# Side-chain swaps in a minibinder against a VOC domain-containing protein

Target, a VOC domain-containing protein: MREVPVGSIHHLEIWVPFLERAREEWGWLLGELGYEPFQEWPTGCSWKLNGTYVVVEQTDAITGTSHRRTDPGVNHVAFHAGTRENVDRIRALGADAGWYEMFESKYPHAGGPDHYAAYLLNTDSYEVELVAE

Starting minibinder, 92 residues: GDDDGLTPAERLQTERRLRFFQRAIEGASEDTEDIVEAALNQLKKIAGNPKARKALKRRRKALRAAVEAAMEANKDNPKLQALFQKSLKLLQ

This is the structural model for those sequences.
């Protein structure tokens, strides 16, 4: 039996310009973080871990071909990635799966001396941060 | 695309990295310096792999043109200019 704290994120929905590529990239990343496939429909899909799921969808309403992380809105999403070793492992594999490292010369402390993390961009310029405990 | 010795999977991955690089260069501005740097690092890895470097040959002219256009569009940004110059060197 699992408890879901009030105020926790229920789901995240990400609009993408090309679903098949996004499904491969996000599916790989979320799978490495322990997410499992959840829903699938003609324009989208999702992955779930415990009480949180992440959706990617290519909607007719989308107006761009790439995410602009410096516009007002979402700069990045950070995930708990477990141990430092797990962050190292996912970072090393990411480029083969379409997740390219930012701030590579500052790894693993690009976010500060007391913060152990990798920062990755996918083809659509979504940034994720993988944070070690 | 010629006989570069890459497996189909390796060719797909090389194509994805080159697409990331091209998109980063085409969108380069003061606000995206970090993305351009990440893209340059991928180009370095391609250029450092003899098999992938051969596969790069087909796209070399188009990628050089994209970098040169980005250099013209960002003349007042010394950090981007340095990244673009390194990119051109790898695309020679």
């Amino acid at each position: 039996m699992r408890e879901v704290p009030v105020g926790s994120i229920h789901h995240l929905e990400i609009w993408v310009p090309f679903l098949e590529r996004a499904r491969e990239e996000w599916g790989w990343l979320l799978g490495e973080l322990g997410y499992e496939p959840f829903q699938e429909w003609p324009t989208g899909c999702s992955w779930k871990l415990n009480g949180t799921y992440v959706v990617v969808e290519q909607t007719d309403a989308i107006t761009g071909t790439s995410h602009r992380r410096t516009d007002p809105g979402v700069n990045h999403v950070a995930f708990h990635a477990g141990t430092r070793e797990n962050v190292d492992r996912i970072r090393a594999l990411g480029a083969d799966a379409g997740w390219y490292e930012m701030f590579e010369s500052k790894y693993p402390h690009a976010g500060g001396p007391d913060h152990y993390a990798a920062y990755l961009l996918n083809t659509d310029s979504y940034e994720v941060e993988l944070v070690a405990e | 695309g010629d006989d570069d010795g890459l497996t189909p999977a390796e060719r797909l991955q090389t194509e994805r990295r080159l697409r990331f690089f091209q998109r980063a260069i085409e969108g380069a501005s003061e606000d995206t310096e970090d993305i351009v740097e990440a893209a340059l690092n991928q180009l370095k890895k391609i250029a450092g792999n003899p098999k992938a470097r051969k596969a790069l040959k087909r796209r070399r002219k188009a990628l050089r043109a994209a970098v040169e256009a980005a250099m013209e569009a960002n003349k007042d940004n010394p950090k981007l200019q340095a990244l673009f110059q390194k990119s051109l060197k790898l695309l020679q």

The site centered on the target's strand residues Y100 and L121, bordered by loops and by charged helix residues such as R21, D96 and E104. The binder met it with helices 1 and 2. All structures and binding effects described here were computed, and none has been checked by experiment. Each round applied swaps to the best binder so far, called the baseline, and was judged against it.

## Round 1: G27Q

The binder's G27, in helix 1, had no consistent contact with the target. Swapping it for glutamine was expected to leave affinity essentially unchanged, and the starting design remained the baseline. Q27 formed a hydrogen bond to target S66, which apparently added little by itself.

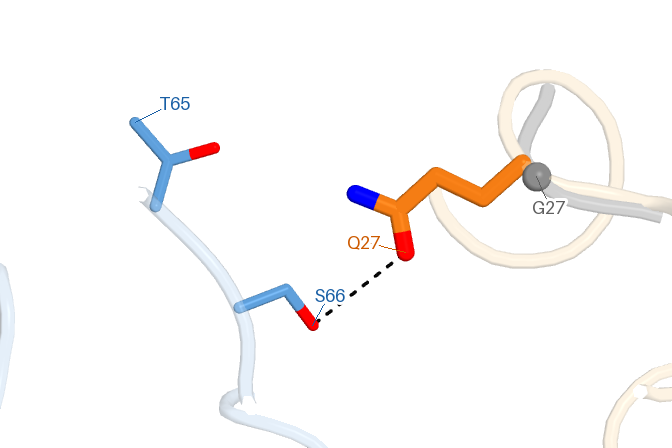
G27Q beside target T65 and S66, with the old residue in gray, the new side chain in orange and target residues in blue. These views use one predicted model apiece and draw its polar contacts as dashes; the discussion ignores those that don't recur across predictions.

## Round 2: A9K, R16N, G27Q and K45R

In binder helix 1, A9 and G27 lacked target partners, while R16 formed a salt bridge with target E24. K45, in helix 2, paired with target E104. Together the swaps were expected to enhance affinity, and all four entered the baseline.

N16 lay against target T123, and Q27 hydrogen-bonded to S66 and touched R68. K9 stayed off the interface, and R45 only grazed target A95 and D96. Binder R19 and F20 gained contact with T123, while R23 traded hydrogen bonds to the target backbone for packing against S66. A closer fit around T123 may have outweighed the lost salt bridges, but no single swap could be credited.

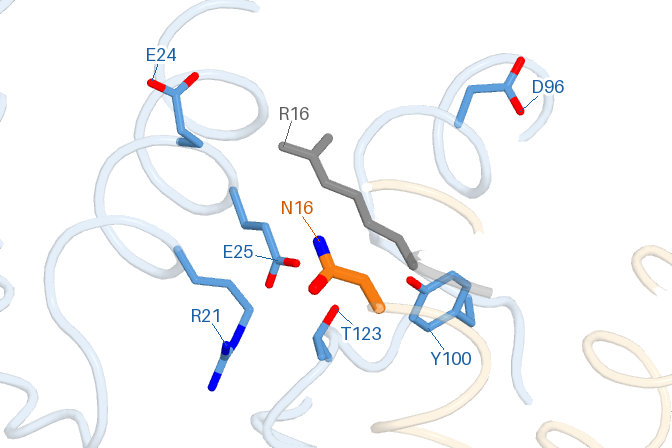
R16N with target R21, E24, E25 and T123.

## Round 3: F20T, R23E, Q27D and R45W

Binder F20 rested on target Y100, L121 and T123, and R23 formed a salt bridge with target D124. Q27 engaged target S66 and R68, while R45 skimmed A95 and D96. This set was expected to reduce affinity sharply and was discarded. The variant could not be placed reliably on the target. Losing the aromatic ring and bringing acids near D124 were plausible causes.

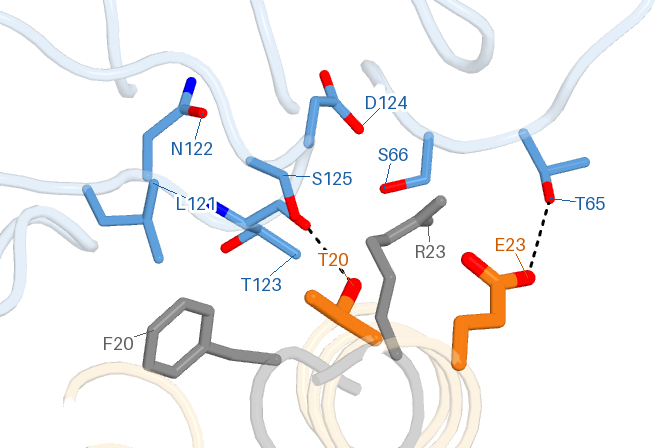
F20T and R23E with target S66, L121, T123 and D124.

## Round 4: R17D, R19L, F20N and Q42M

In helix 1, binder R17 paired with target D96, and R19 touched target T123 near the positively charged R21. Binder R17, F20 and Q42, the last in helix 2, all contacted target Y100. A large reduction in affinity was expected, so the baseline stood. No dependable binding geometry emerged. D17 may have repelled D96, and N20 probably suited the nonpolar patch poorly, though these effects were not separated.

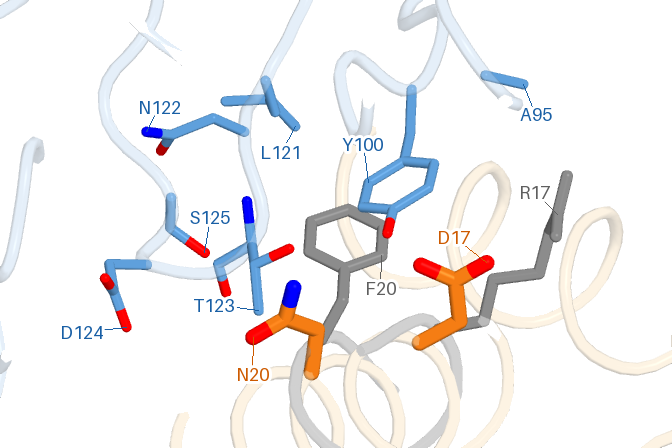
F20N and R17D overlaid on the baseline's pose, with target A95, Y100, L121 and T123.

## Round 5: Q92G

Q92, the binder's C-terminal residue, did not engage the target. Its replacement left expected affinity about level and was not kept. G92 likewise had no partner, consistent with a position away from the site.

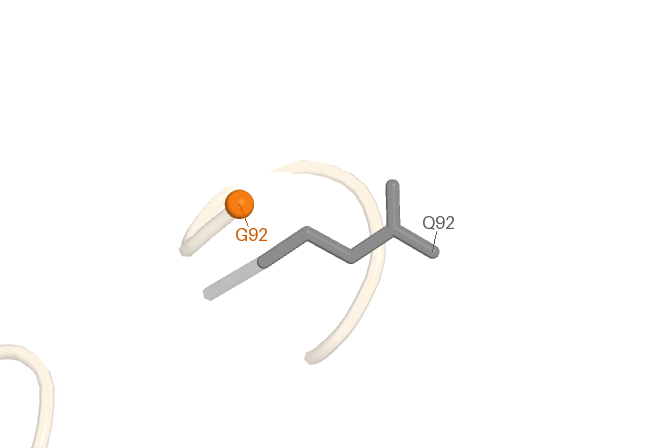
Q92G, with no target residue near enough to show.

## Round 6: F20L

This swap altered only F20, the binder ring lying across target Y100, L121 and T123. Leucine was expected to reduce affinity greatly, and phenylalanine was retained. The modeled complex had no well-defined arrangement. Because leucine is also hydrophobic, the patch probably needed the breadth and flat shape of the ring.

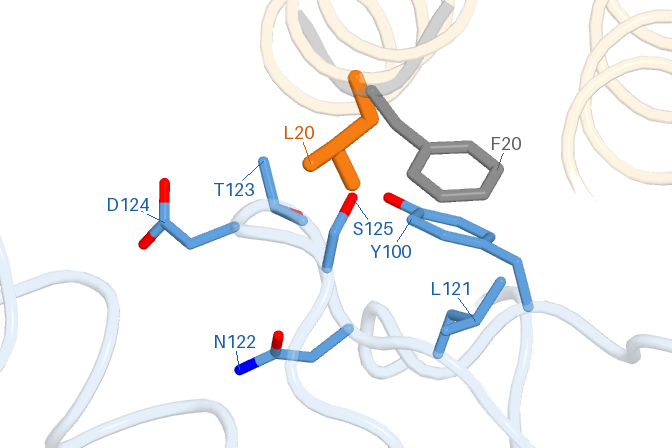
F20L overlaid on the baseline's pose, with target Y100, L121 and T123.

## Round 7: Q42T

Binder Q42 reached from helix 2 to target Y100. With threonine there, affinity was expected to fall steeply, and the swap was dropped. T42 made only glancing contact with Y100, and binder R23 lost its packing against target D124. The short, branched side chain seemed unable to span the gap that glutamine filled.

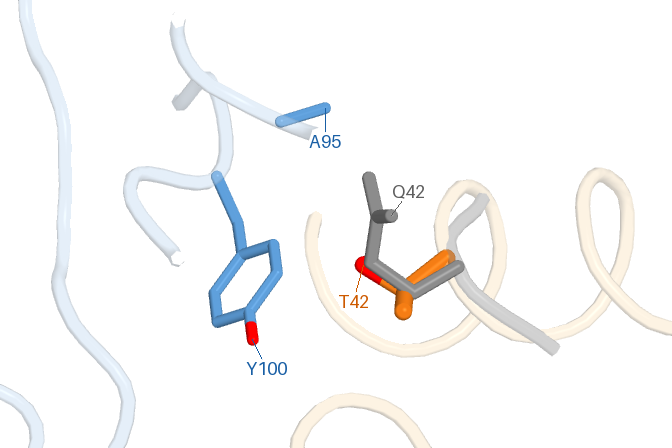
Q42T with target A95 and Y100.

## Round 8: I35T

Binder I35, in helix 2, sat against target R69 and L121. The swap was expected to enhance affinity and was carried forward. T35 kept the L121 contact and hydrogen-bonded to R69, although binder R23 lost its packing against target S66. Threonine likely suited this mixed surface by offering a methyl group to leucine and a hydroxyl to arginine.

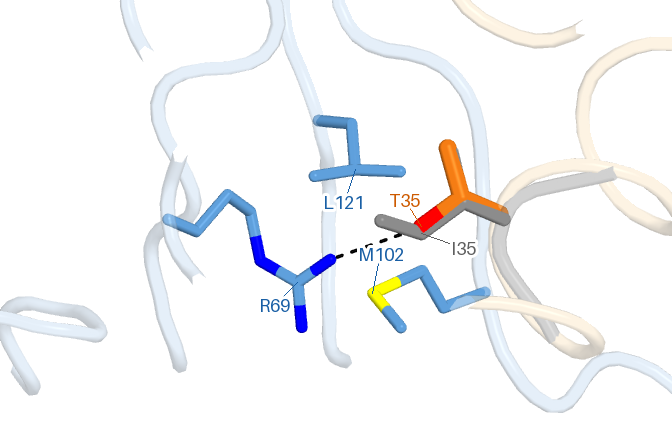
I35T with target R69, M102 and L121.

## Round 9: R19I

Binder R19 touched target T123 and held its positive charge near target R21. Isoleucine was expected to make little difference to affinity, so the baseline kept arginine. I19 preserved the T123 contact without the charge, suggesting that any repulsion had cost little.

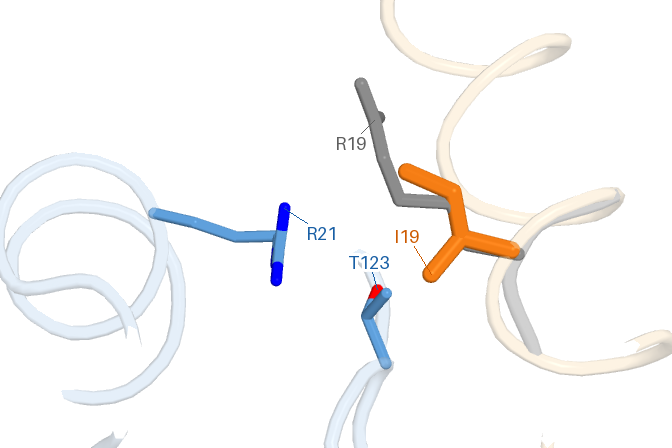
R19I with target R21 and T123.

## Round 10: R17Y and Q27A

Binder R17 formed a salt bridge with target D96, hydrogen-bonded to the A95 backbone and lay along Y100. Q27 touched target R68. The pair of swaps was expected to reduce affinity substantially and was set aside.

Y17 retained only the Y100 contact, and A27 had none. Binder Q13 parted from D96, and N16 and R19 from T123, while new contacts arose with target R21, M102 and the T123 backbone. Losing arginine's polar interactions was a likely cause, though Q27A may have contributed.

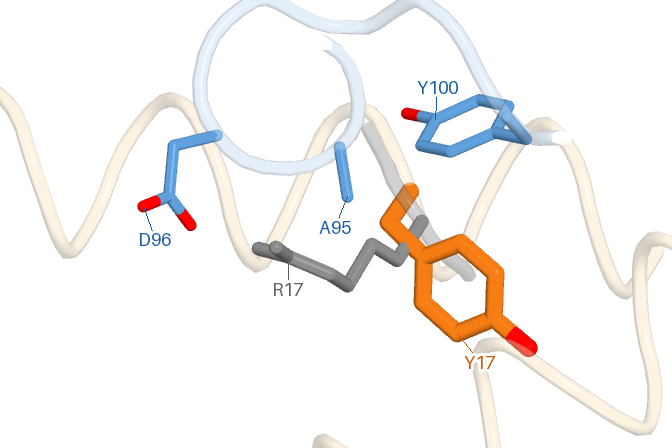
R17Y with target A95, D96 and Y100.

## Round 11: R19I and R53K

Binder R19, beside target T123 and R21, was swapped along with R53, a helix 3 residue outside the interface. No appreciable change in affinity was expected, and neither swap was adopted. I19 again met T123 and K53 touched no target residue, in keeping with round 9.

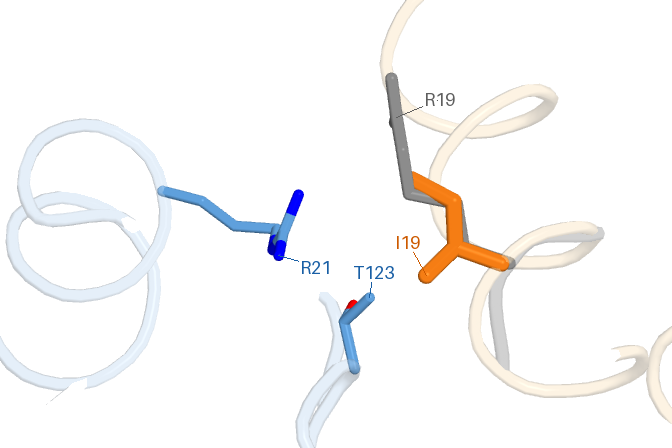
R19I next to target R21 and T123.

## Round 12: P78K and L83M

Binder P78 and L83 lay in helix 4, clear of the target. Expected affinity held steady, and the baseline was unchanged. Neither new side chain reached the target, which probably explained the neutral result.

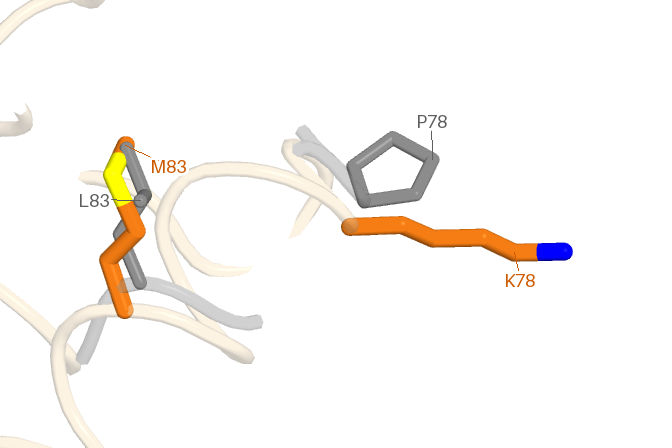
P78K and L83M, with no target residue within drawing distance.

## Round 13: F20M and Q42I

Binder F20 and Q42 both contacted target Y100, with F20 also covering L121 and T123. These swaps were expected to reduce affinity severely and were rejected. The binder's placement became uncertain. Flexible methionine may have been a poor substitute for the ring, and isoleucine branches near the backbone as threonine does, so either could have been responsible.

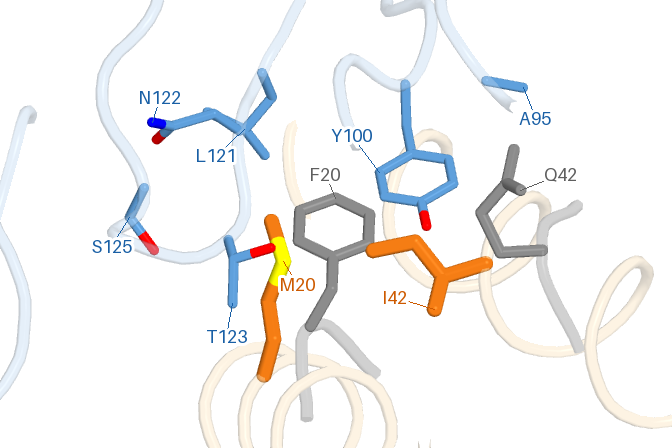
F20M and Q42I with target A95, Y100, L121 and T123.

## Round 14: T14V and R23L

In helix 1, binder T14 had no target partner, whereas R23 formed a salt bridge with target D124 but also lay near target R21. Enhanced affinity was expected, and both swaps joined the baseline. L23 nestled against D124, and V14 remained out of contact. Relief of repulsion from R21 may have repaid the lost salt bridge, although an indirect contribution from V14 could not be excluded.

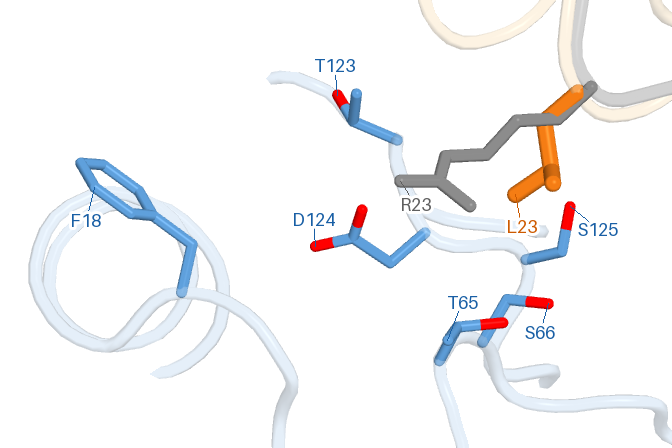
R23L with target F18, S66, T123 and D124.

## Round 15: N16S and R17N

Binder N16 touched target T123, and R17 engaged target A95, D96 and Y100. Shortening both was expected to reduce affinity markedly, and neither swap was kept. No trustworthy model of the complex resulted. Asparagine lacks the reach and charge of R17, a likely explanation that agreed with rounds 4 and 10.

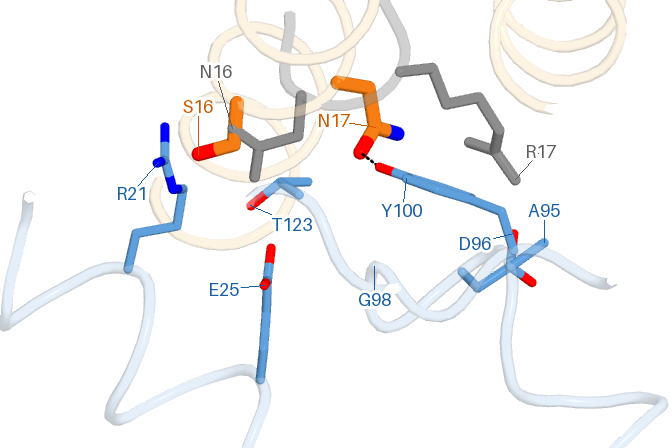
R17N and N16S with target A95, D96, Y100 and T123.

## Round 16: N16V and A38N

Binder N16 rested on target T123, while A38, in helix 2, lightly brushed target E101, M102 and L121. Affinity was expected to drop greatly, so the baseline stayed. The binding mode was unresolved, leaving no contacts to explain the result. Valine's modest helix propensity or crowding by N38 were possibilities.

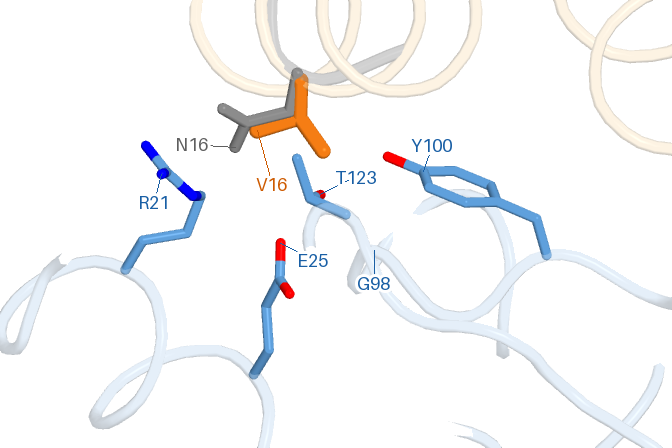
N16V overlaid on the baseline's pose, with target R21, E25, Y100 and T123.

## The final design and what the target favored

The best design came from round 14 and carried A9K, T14V, R16N, R23L, G27Q, I35T and K45R. Together these were expected to enhance affinity greatly over the start, and the interface was modeled with confidence.

Final sequence: GDDDGLTPKERLQVENRLRFFQLAIEQASEDTEDTVEAALNQLKRIAGNPKARKALKRRRKALRAAVEAAMEANKDNPKLQALFQKSLKLLQ

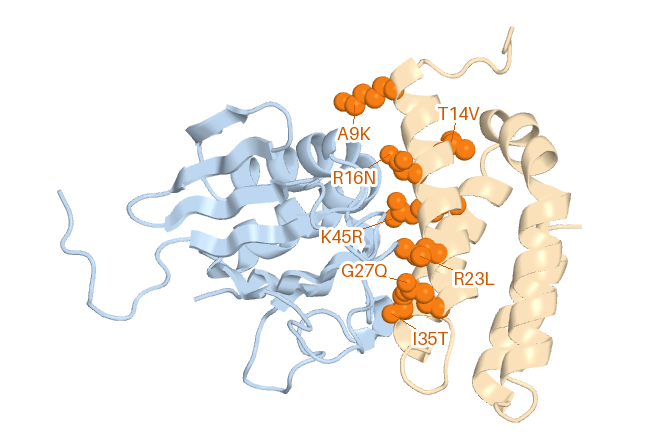
The final complex, with the target in pale blue, the binder in pale orange and side chains that differ from the start as orange spheres.

The predictions favored an interface built around target Y100 and L121. Single swaps gave the clearest evidence: an aromatic F20 across that patch, a long Q42 reaching Y100, and a small, polar T35 touching L121 while hydrogen-bonding to R69. Combined swaps supported a long, positive R17 facing target D96, an uncharged L23 against D124, N16 against T123, and Q27 along the S66–R68 loop. Binder position 19 accepted arginine or isoleucine, and swaps in helices 3 and 4 or at the C-terminus mattered little.

The predictions argued against replacing the ring at position 20 or placing a short, branched residue at 42. Less directly, they disfavored removing R17 or combining valine at 16 with a larger residue at 38. Salt bridges were not equally valuable: those from binder positions 16, 23 and 45 were given up as predicted affinity rose, whereas every variant that replaced R17 fared far worse.